A patch of leucines and isoleucines poses a chemical problem for a binder: these side chains offer surface to bury but cannot form hydrogen bonds, and the polar and charged groups among them must be accommodated too. The target here, a bacterial CMP/dCMP-type deaminase domain-containing protein, presents such a patch on a largely helical surface.

Target sequence: MDEIQQYTALISEIIKKQSVILGPEIAILKARSVNGLMVDNDGKVTGVGNNPKETLQSLVDQYVELSGQIVKNALGSIFAKYPNITINK

Starting nanobody (VHH): QVQLQESGGGLVQAGGSLRLSCAASGSVSSIAVTGWYRQAPGKEREFVAAIFRSGTLLYRDSVKGRFTISRDNAKNTVYLQMNSLKPEDTAVYYCAARVARGGTLEPYWGQGTQVTVSS

Predicted structure:
């Protein structure tokens, strides 16, 4: 799986998890506020921009701002699946 | 664990205003976010606005500038001030609170209040 595919898969899992936690409309609305991130009405990621690491960092920051510790706890198991991808906390 | 009671719905002419209230009781200290959703006949329920414990506000684009969500922590009540109402705002409006529990948020819903906007 190439780097763009890994970031796309990771971002998709994060949005899916947040849709369960926050409800799909809040999760998608917030995801769409992230520069470079393209998300359809069903929550499918259709683009991650020219700098996927920055896109990912911004997405995580947006969800942590909304829900704090709940988001951080939920992300650990997702990031474990993508050991080559790291972000700043 | 959390009970929600909506009020303030009714019939109003286009261009008019209504204020919805969502009073919460029970285990209210664990509410992370309270929001308003609406459902018109034959359509799916849609998000309207939310207020987070942090004070962060979110709005559906079609209601930005017309609707204002606010909170009175002393009364455990969230309000939705709806101005410049349009016929397409006609729906049953539901309050929902999401309560932190075991690493996720558990949703609790009110019974709904009807808003009807006539032309």
């Amino acid at each position: 799986m190439d780097e763009i595919q890994q970031y796309t898969a990771l971002i998709s899992e994060i949005i899916k998890k947040q849709s369960v936690i926050l409800g799909p409309e809040i999760a998608i609305l917030k995801a769409r506020s992230v520069n470079g991130l393209m998300v359809d009405n069903d929550g499918k990621v259709t683009g991650v921009g020219n700098n996927p690491k920055e896109t990912l960092q911004s997405l995580v920051d947006q969800y942590v701002e909304l829900s704090g510790q709940i988001v951080k706890n939920a992300l650990g198991s997702i990031f474990a699946k993508y050991p080559n991808i790291t972000i700043n906390k | 664990q959390v009970q929600l009671q909506e009020s303030g719905g009714g019939l109003v002419q286009a261009g008019g205003s209504l204020r919805l209230s969502c009073a919460a009781s029970g285990s209210v200290s664990s509410i992370a976010v309270t929001g308003w959703y609406r459902q018109a006949p034959g359509k799916e329920r849609e998000f309207v606005a939310a207020i987070f414990r942090s004070g962060t506000l979110l709005y559906r684009d079609s209601v930005k500038g017309r609707f204002t969500i606010s909170r009175d922590n002393a009364k455990n009540t969230v309000y939705l001030q709806m101005n410049s109402l349009k016929p397409e705002d006609t729906a049953v409006y539901y309050c929902a609170a999401r309560v932190a529990r075991g690493g996720t948020l558990e949703p609790y819903w009110g019974q709904g209040t009807q808003v009807t906007v006539s032309s």

Numbering runs sequentially along each chain and follows no antibody scheme. Every structure and binding outcome below is a prediction, with no measurement behind it. Each variant adds one nanobody mutation to the template, the best design so far, and is compared with it.

In which direction does Leu58Val, in CDR2, push binding?

Result: Downward, by prediction. Leu58 rests against the target's Leu66, whereas the valine variant has no dependable modelled pose. Valine is also nonpolar, but may be too short to reach.

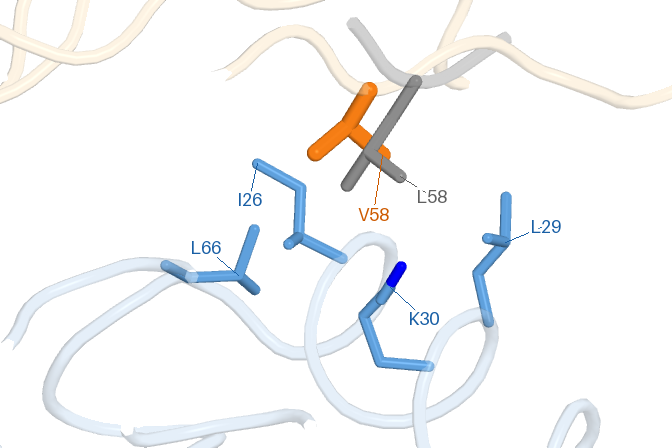
Leu58Val, with the old side chain gray, the new one orange and target residues Ile26, Leu29, Lys30 and Leu66 blue. Throughout, dashed lines are the polar contacts of just the one model drawn; the text follows the consensus of the predictions, so the two can differ.

Would you estimate that Phe52Arg, in CDR2, improves, impairs or maintains binding?

Result: It is predicted to impair it. The phenyl ring lies against target Leu22 and Leu66, and with arginine the nanobody cannot be placed reliably. A charge probably sits poorly between two leucines.

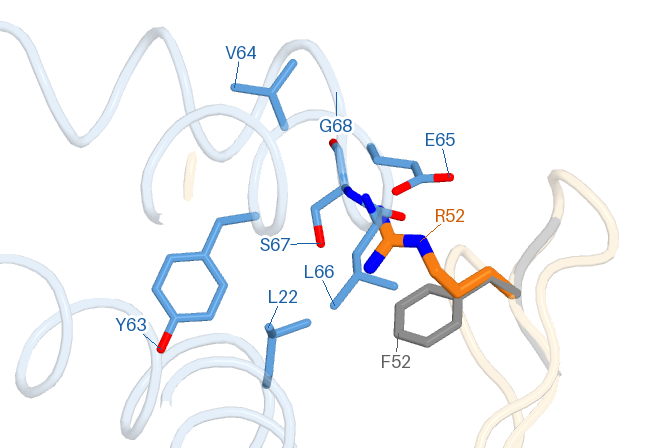
Phe52Arg, laid onto the template's pose, with target Leu22, Glu65 and Leu66.

Does Leu58Lys weaken binding?

Result: Yes, predicted binding falls. Leucine's contact with target Leu66 gives way to an uncertain arrangement. Lysine has the length that valine lacks, so this position seems to need both reach and nonpolar character.

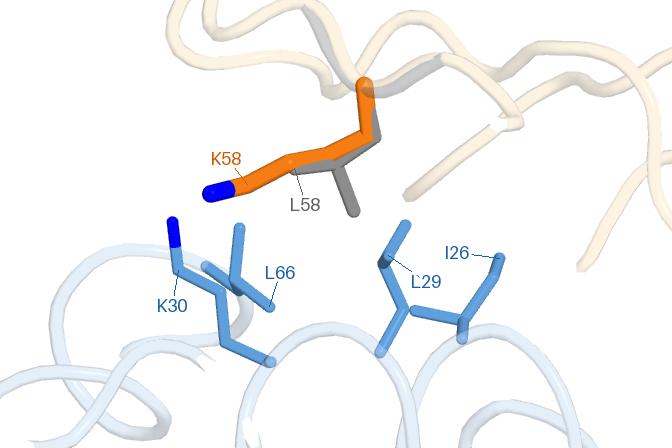
Leu58Lys, laid onto the template's pose, with target Ile26, Lys30 and Leu66.

Would the CDR3 variant Leu105Asn bind more weakly than the template, or more strongly?

Result: More weakly, as modelled. Leu105 nestles against target Ile21 and Ile70, while the variant yields no trustworthy complex. An amide beside these isoleucines might shed water without finding a hydrogen-bond partner.

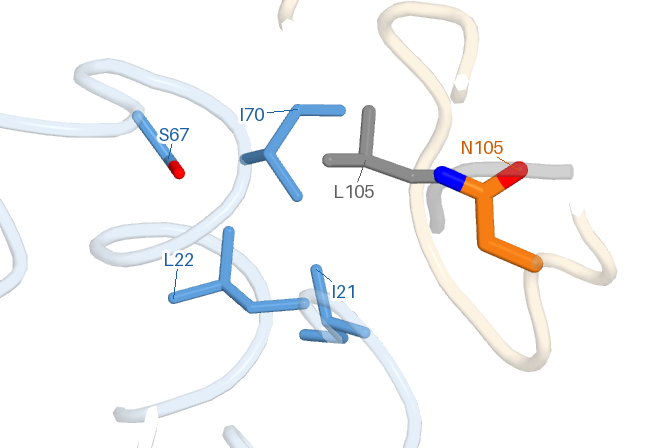
Leu105Asn, superimposed on the template's pose, with target Ile21 and Ile70.

Which way does Thr104Trp, in CDR3, move binding?

Result: Downward, in the prediction. Threonine only grazes target Ile21 and Ile70, and with tryptophan the docking is unsettled. The large indole may not fit this part of the loop.

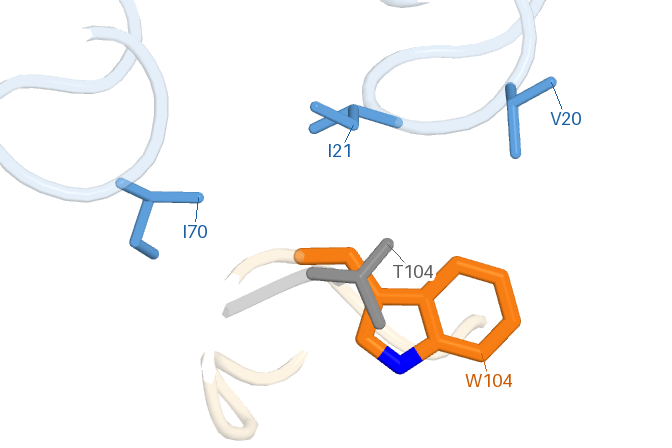
Thr104Trp beside target Val20, Ile21 and Ile70.

Is Leu105Gly likely to improve, impair or maintain binding?

Result: Predicted binding is roughly maintained, and the template keeps leucine. Glycine gives up the contacts with target Ile21 and Ile70, while the nanobody's Arg98 gains one with target Gly23, perhaps compensating. Since leucine can go, asparagine's penalty probably comes from what it introduces.

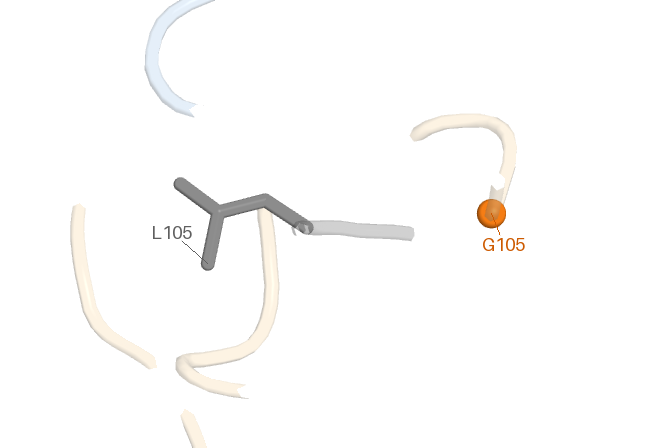
Leu105Gly, with the template laid onto the new pose and no target residue near enough to draw.

Does Arg98Ile, in CDR3, weaken binding?

Result: Yes, it is expected to. Arg98 leans on target Leu22 and hydrogen-bonds to its backbone, but the variant finds no convincing pose. Isoleucine's side chain cannot donate that bond, a plausible reason for the loss.

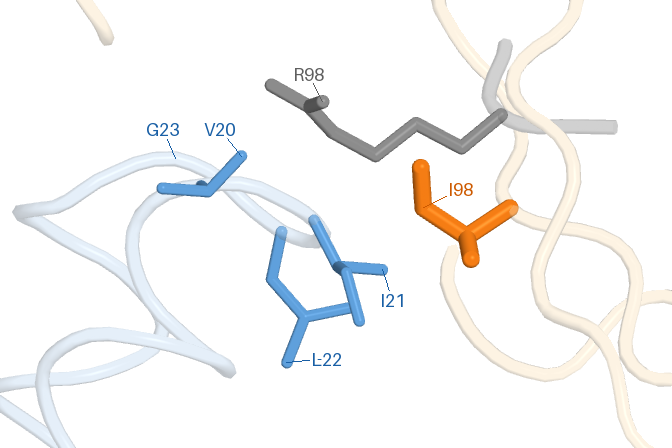
Arg98Ile near target Ile21, Leu22 and Gly23.

Would the CDR2 variant Thr56Gln hold the target less tightly than the template, or more?

Result: Less tightly, by prediction. Thr56 sits against target Leu66, and glutamine leaves the binding mode unclear. A longer, more polar side chain may suit this close contact poorly.

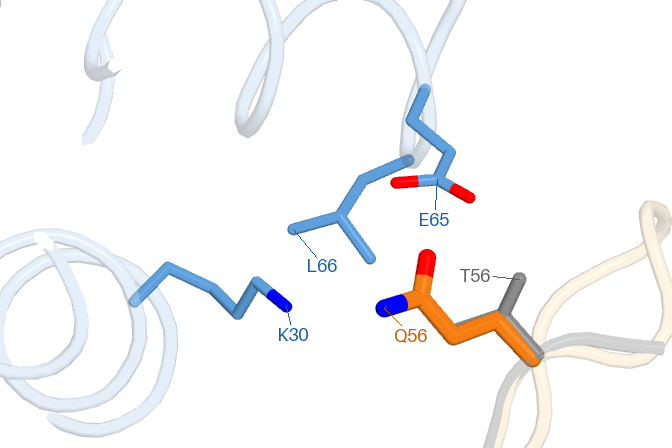
Thr56Gln with target Lys30, Glu65 and Leu66.

In which direction does Gly103Tyr, in CDR3, push binding?

Result: Upward, as computed, and this variant becomes the template. Glycine merely brushes target Ile70, whereas tyrosine settles against target Asn73. Adding a side chain probably extends the interface and may also steady the loop.

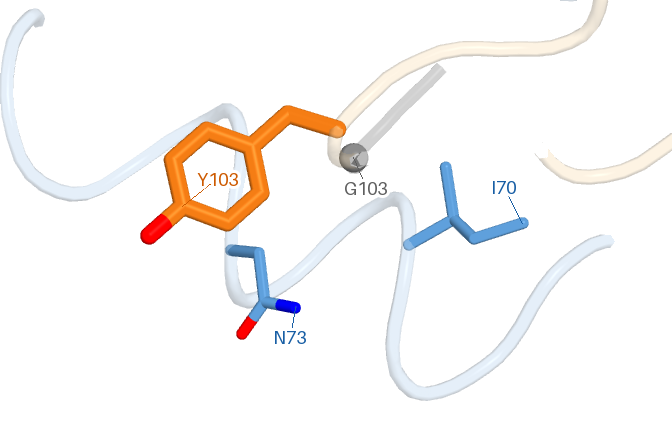
Gly103Tyr beside target Ile70 and Asn73.

Do you expect Phe52Val to improve, impair or maintain binding?

Result: It severely impairs predicted binding. Without the ring that spans target Leu22 and Leu66, no reliable pose emerges. Being nonpolar is apparently not enough, and valine is probably too small to bridge the leucines.

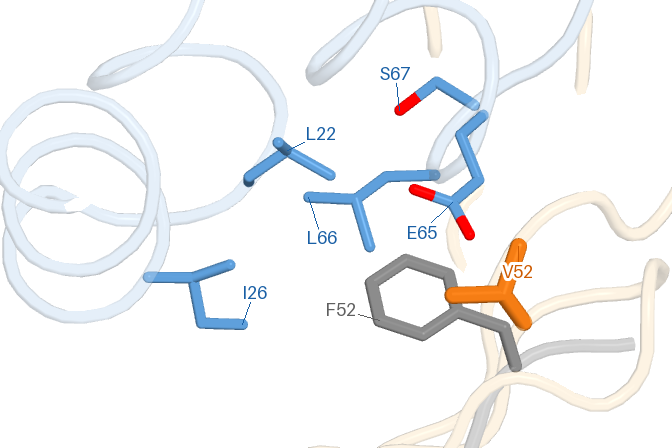
Phe52Val with target Leu22, Ile26 and Leu66.

Does Arg98His weaken binding?

Result: Yes, and the predicted loss is large. Arginine's hold on target Leu22 gives way to a poorly defined complex. Histidine can donate a hydrogen bond, but it is shorter and mostly uncharged, so reach or charge may matter.

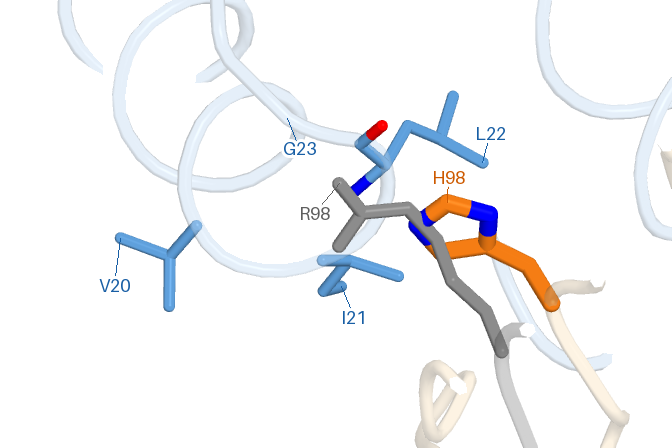
Arg98His alongside target Ile21, Leu22 and Gly23.

Would the Tyr103Asp variant bind more weakly than the template, or more strongly?

Result: Much more strongly, by prediction, so Asp103 is carried forward. Both residues lie against target Asn73, and that shared contact does not explain the gain. One possibility is that a compact carboxylate pairs better with the asparagine's amide.

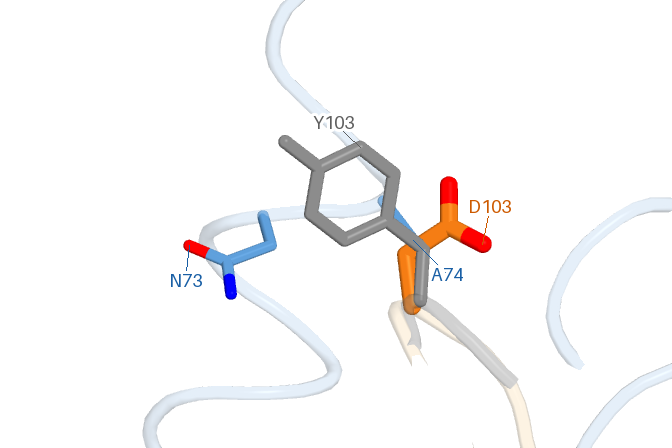
Tyr103Asp next to target Asn73 and Ala74.

Which way does Asp103Arg shift binding?

Result: Downward, as modelled. Aspartate's firm contact with target Asn73 is replaced by glancing ones with target Ile21, Ile70, Asn73 and Ala74. Length and charge change together, so either could be responsible.

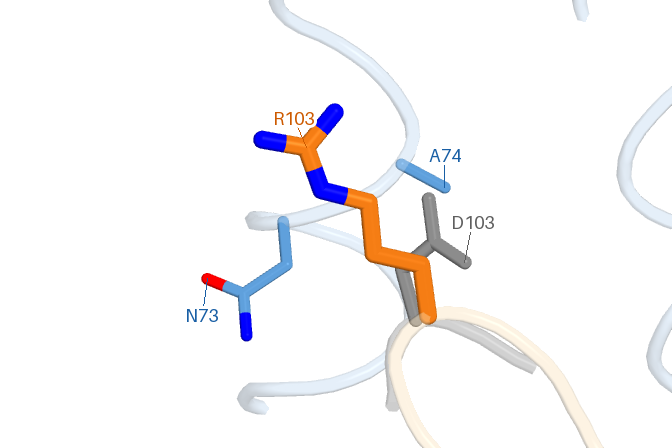
Asp103Arg next to target Asn73 and Ala74.

Would you estimate that Ser54Arg, in CDR2, improves, impairs or maintains binding?

Result: It is predicted to improve it, and Arg54 joins the template. Serine scarcely reaches target Glu65, while arginine hydrogen-bonds to that residue's backbone. A positive charge near the glutamate may help too, although no salt bridge is modelled there.

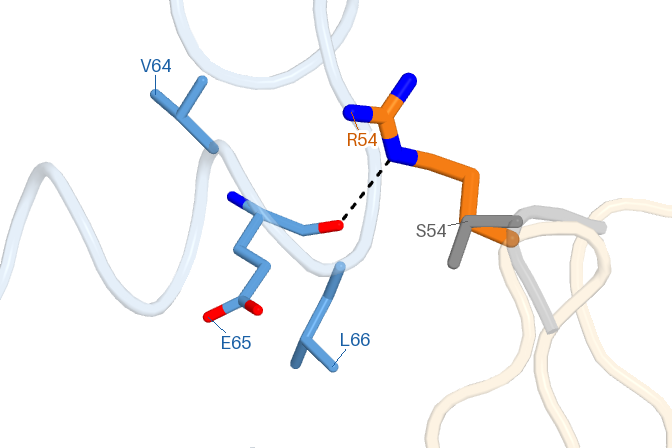
Ser54Arg with target Val64, Glu65 and Leu66.

Does Thr56Val weaken binding?

Result: No, predicted binding looks about the same, and threonine stays. Valine keeps the contact with target Leu66 and adds one with target Glu65. Set beside glutamine, this suggests that a small, branched shape matters more than the hydroxyl.

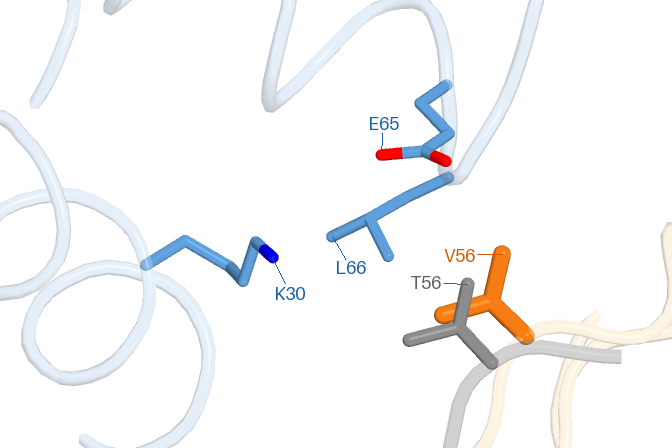
Thr56Val with target Lys30, Glu65 and Leu66.

Would the Arg98Tyr variant be a weaker binder than the template, or a stronger one?

Result: Far weaker, by prediction. Arginine both touches target Leu22 and bonds to its backbone, whereas the tyrosine variant cannot be positioned with confidence. Like isoleucine and histidine, tyrosine lacks the long, flexible, charged arm that this spot seems to need.

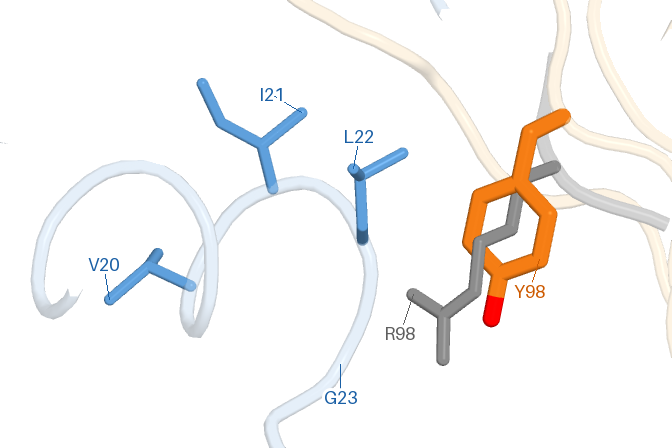
Arg98Tyr near target Ile21, Leu22 and Gly23.

In which direction does Arg54Asn push binding?

Result: Downward, as computed. Asparagine retains the hydrogen bond to the backbone of target Glu65, so that bond alone cannot explain arginine's advantage. Elsewhere, nanobody Phe47 gains contact with target Leu29, while nanobody Asp103 loses its packing against target Asn73. That loss or the missing charge could account for the decline.

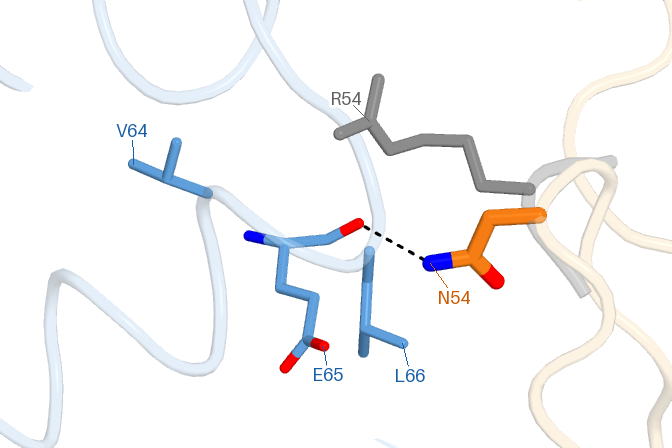
Arg54Asn with target Val64, Glu65 and Leu66.

Is Phe52Tyr likely to improve, impair or maintain binding?

Result: It is expected to impair it greatly. In this template Phe52 meets target Leu22, Ile26 and Leu66, and adding a hydroxyl leaves no credible pose. That nonpolar cluster probably offers the hydroxyl neither room nor a partner.

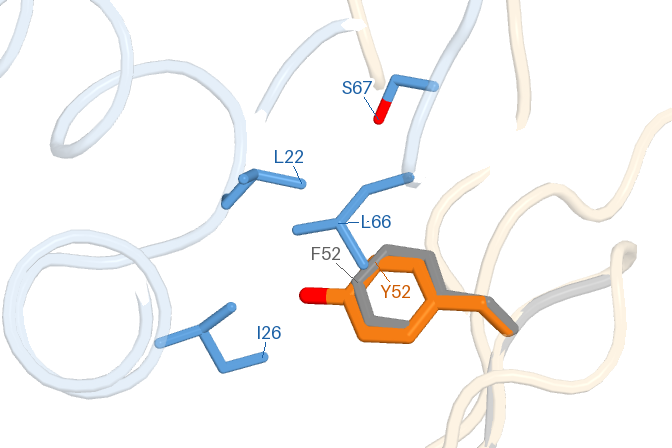
Phe52Tyr, laid onto the template's pose, with target Leu22, Ile26 and Leu66.

Does Thr104Asp weaken binding?

Result: Yes, predicted binding drops sharply. Both side chains only skim target Ile21 and Ile70, so the contacts leave the drop unexplained. A charge may be costly near these isoleucines, or next to the nanobody's own Asp103.

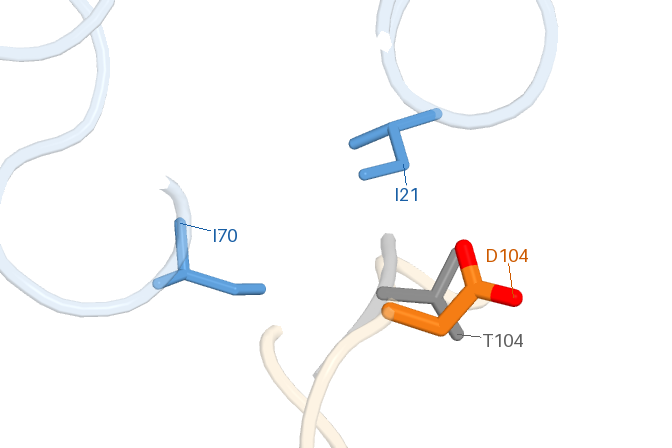
Thr104Asp beside target Ile21 and Ile70.

The best design overall carries Ser54Arg and Gly103Asp, the latter reached by way of tyrosine. It is predicted to bind far better than the starting nanobody, and its interface is modelled with moderate confidence.

Final sequence: QVQLQESGGGLVQAGGSLRLSCAASGSVSSIAVTGWYRQAPGKEREFVAAIFRRGTLLYRDSVKGRFTISRDNAKNTVYLQMNSLKPEDTAVYYCAARVARGDTLEPYWGQGTQVTVSS

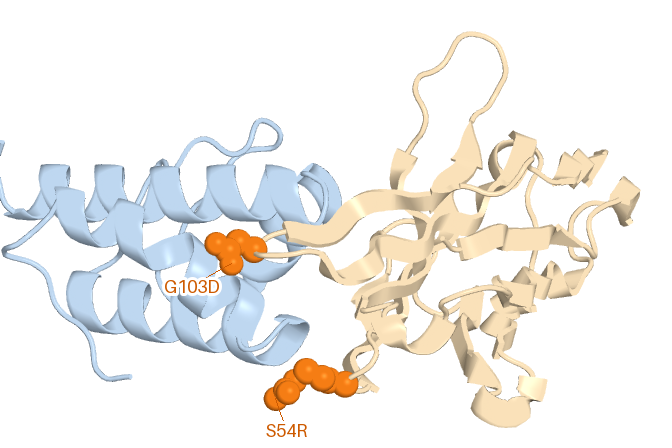
The final complex, with the target pale blue, the nanobody pale orange and the changed side chains, Arg54 and Asp103, as orange spheres.

The predictions favor a closely fitted nonpolar center with well-placed polar contacts around it. On the nanobody, Phe52 covers target Leu22, Ile26 and Leu66, and Arg98 reaches the backbone of target Leu22; neither tolerates any replacement tried. Position 56 suits a small, branched residue against target Leu66. Position 58 prefers leucine, which in the final model lies against target Ile26 and Lys30.

Around that center, the favored residues are aspartate at 103, hydrogen-bonded to target Asn73 in the final model, and arginine at 54, bonded to the backbone of target Glu65. In the nanobody framework, Phe47 contacts target Glu25 and Ile26, with a backbone hydrogen bond to the former, and Arg60 forms a salt bridge with the same glutamate. No variant tests these two positions.

The predictions argue against shrinking nanobody residues 52 or 58 or making them polar, and against glutamine at 56, arginine at 103, and tryptophan or aspartate at 104. At 105 they accept leucine or glycine but disfavor asparagine, which suggests that beside this target's isoleucines a mismatched polar group can cost more than a missing contact.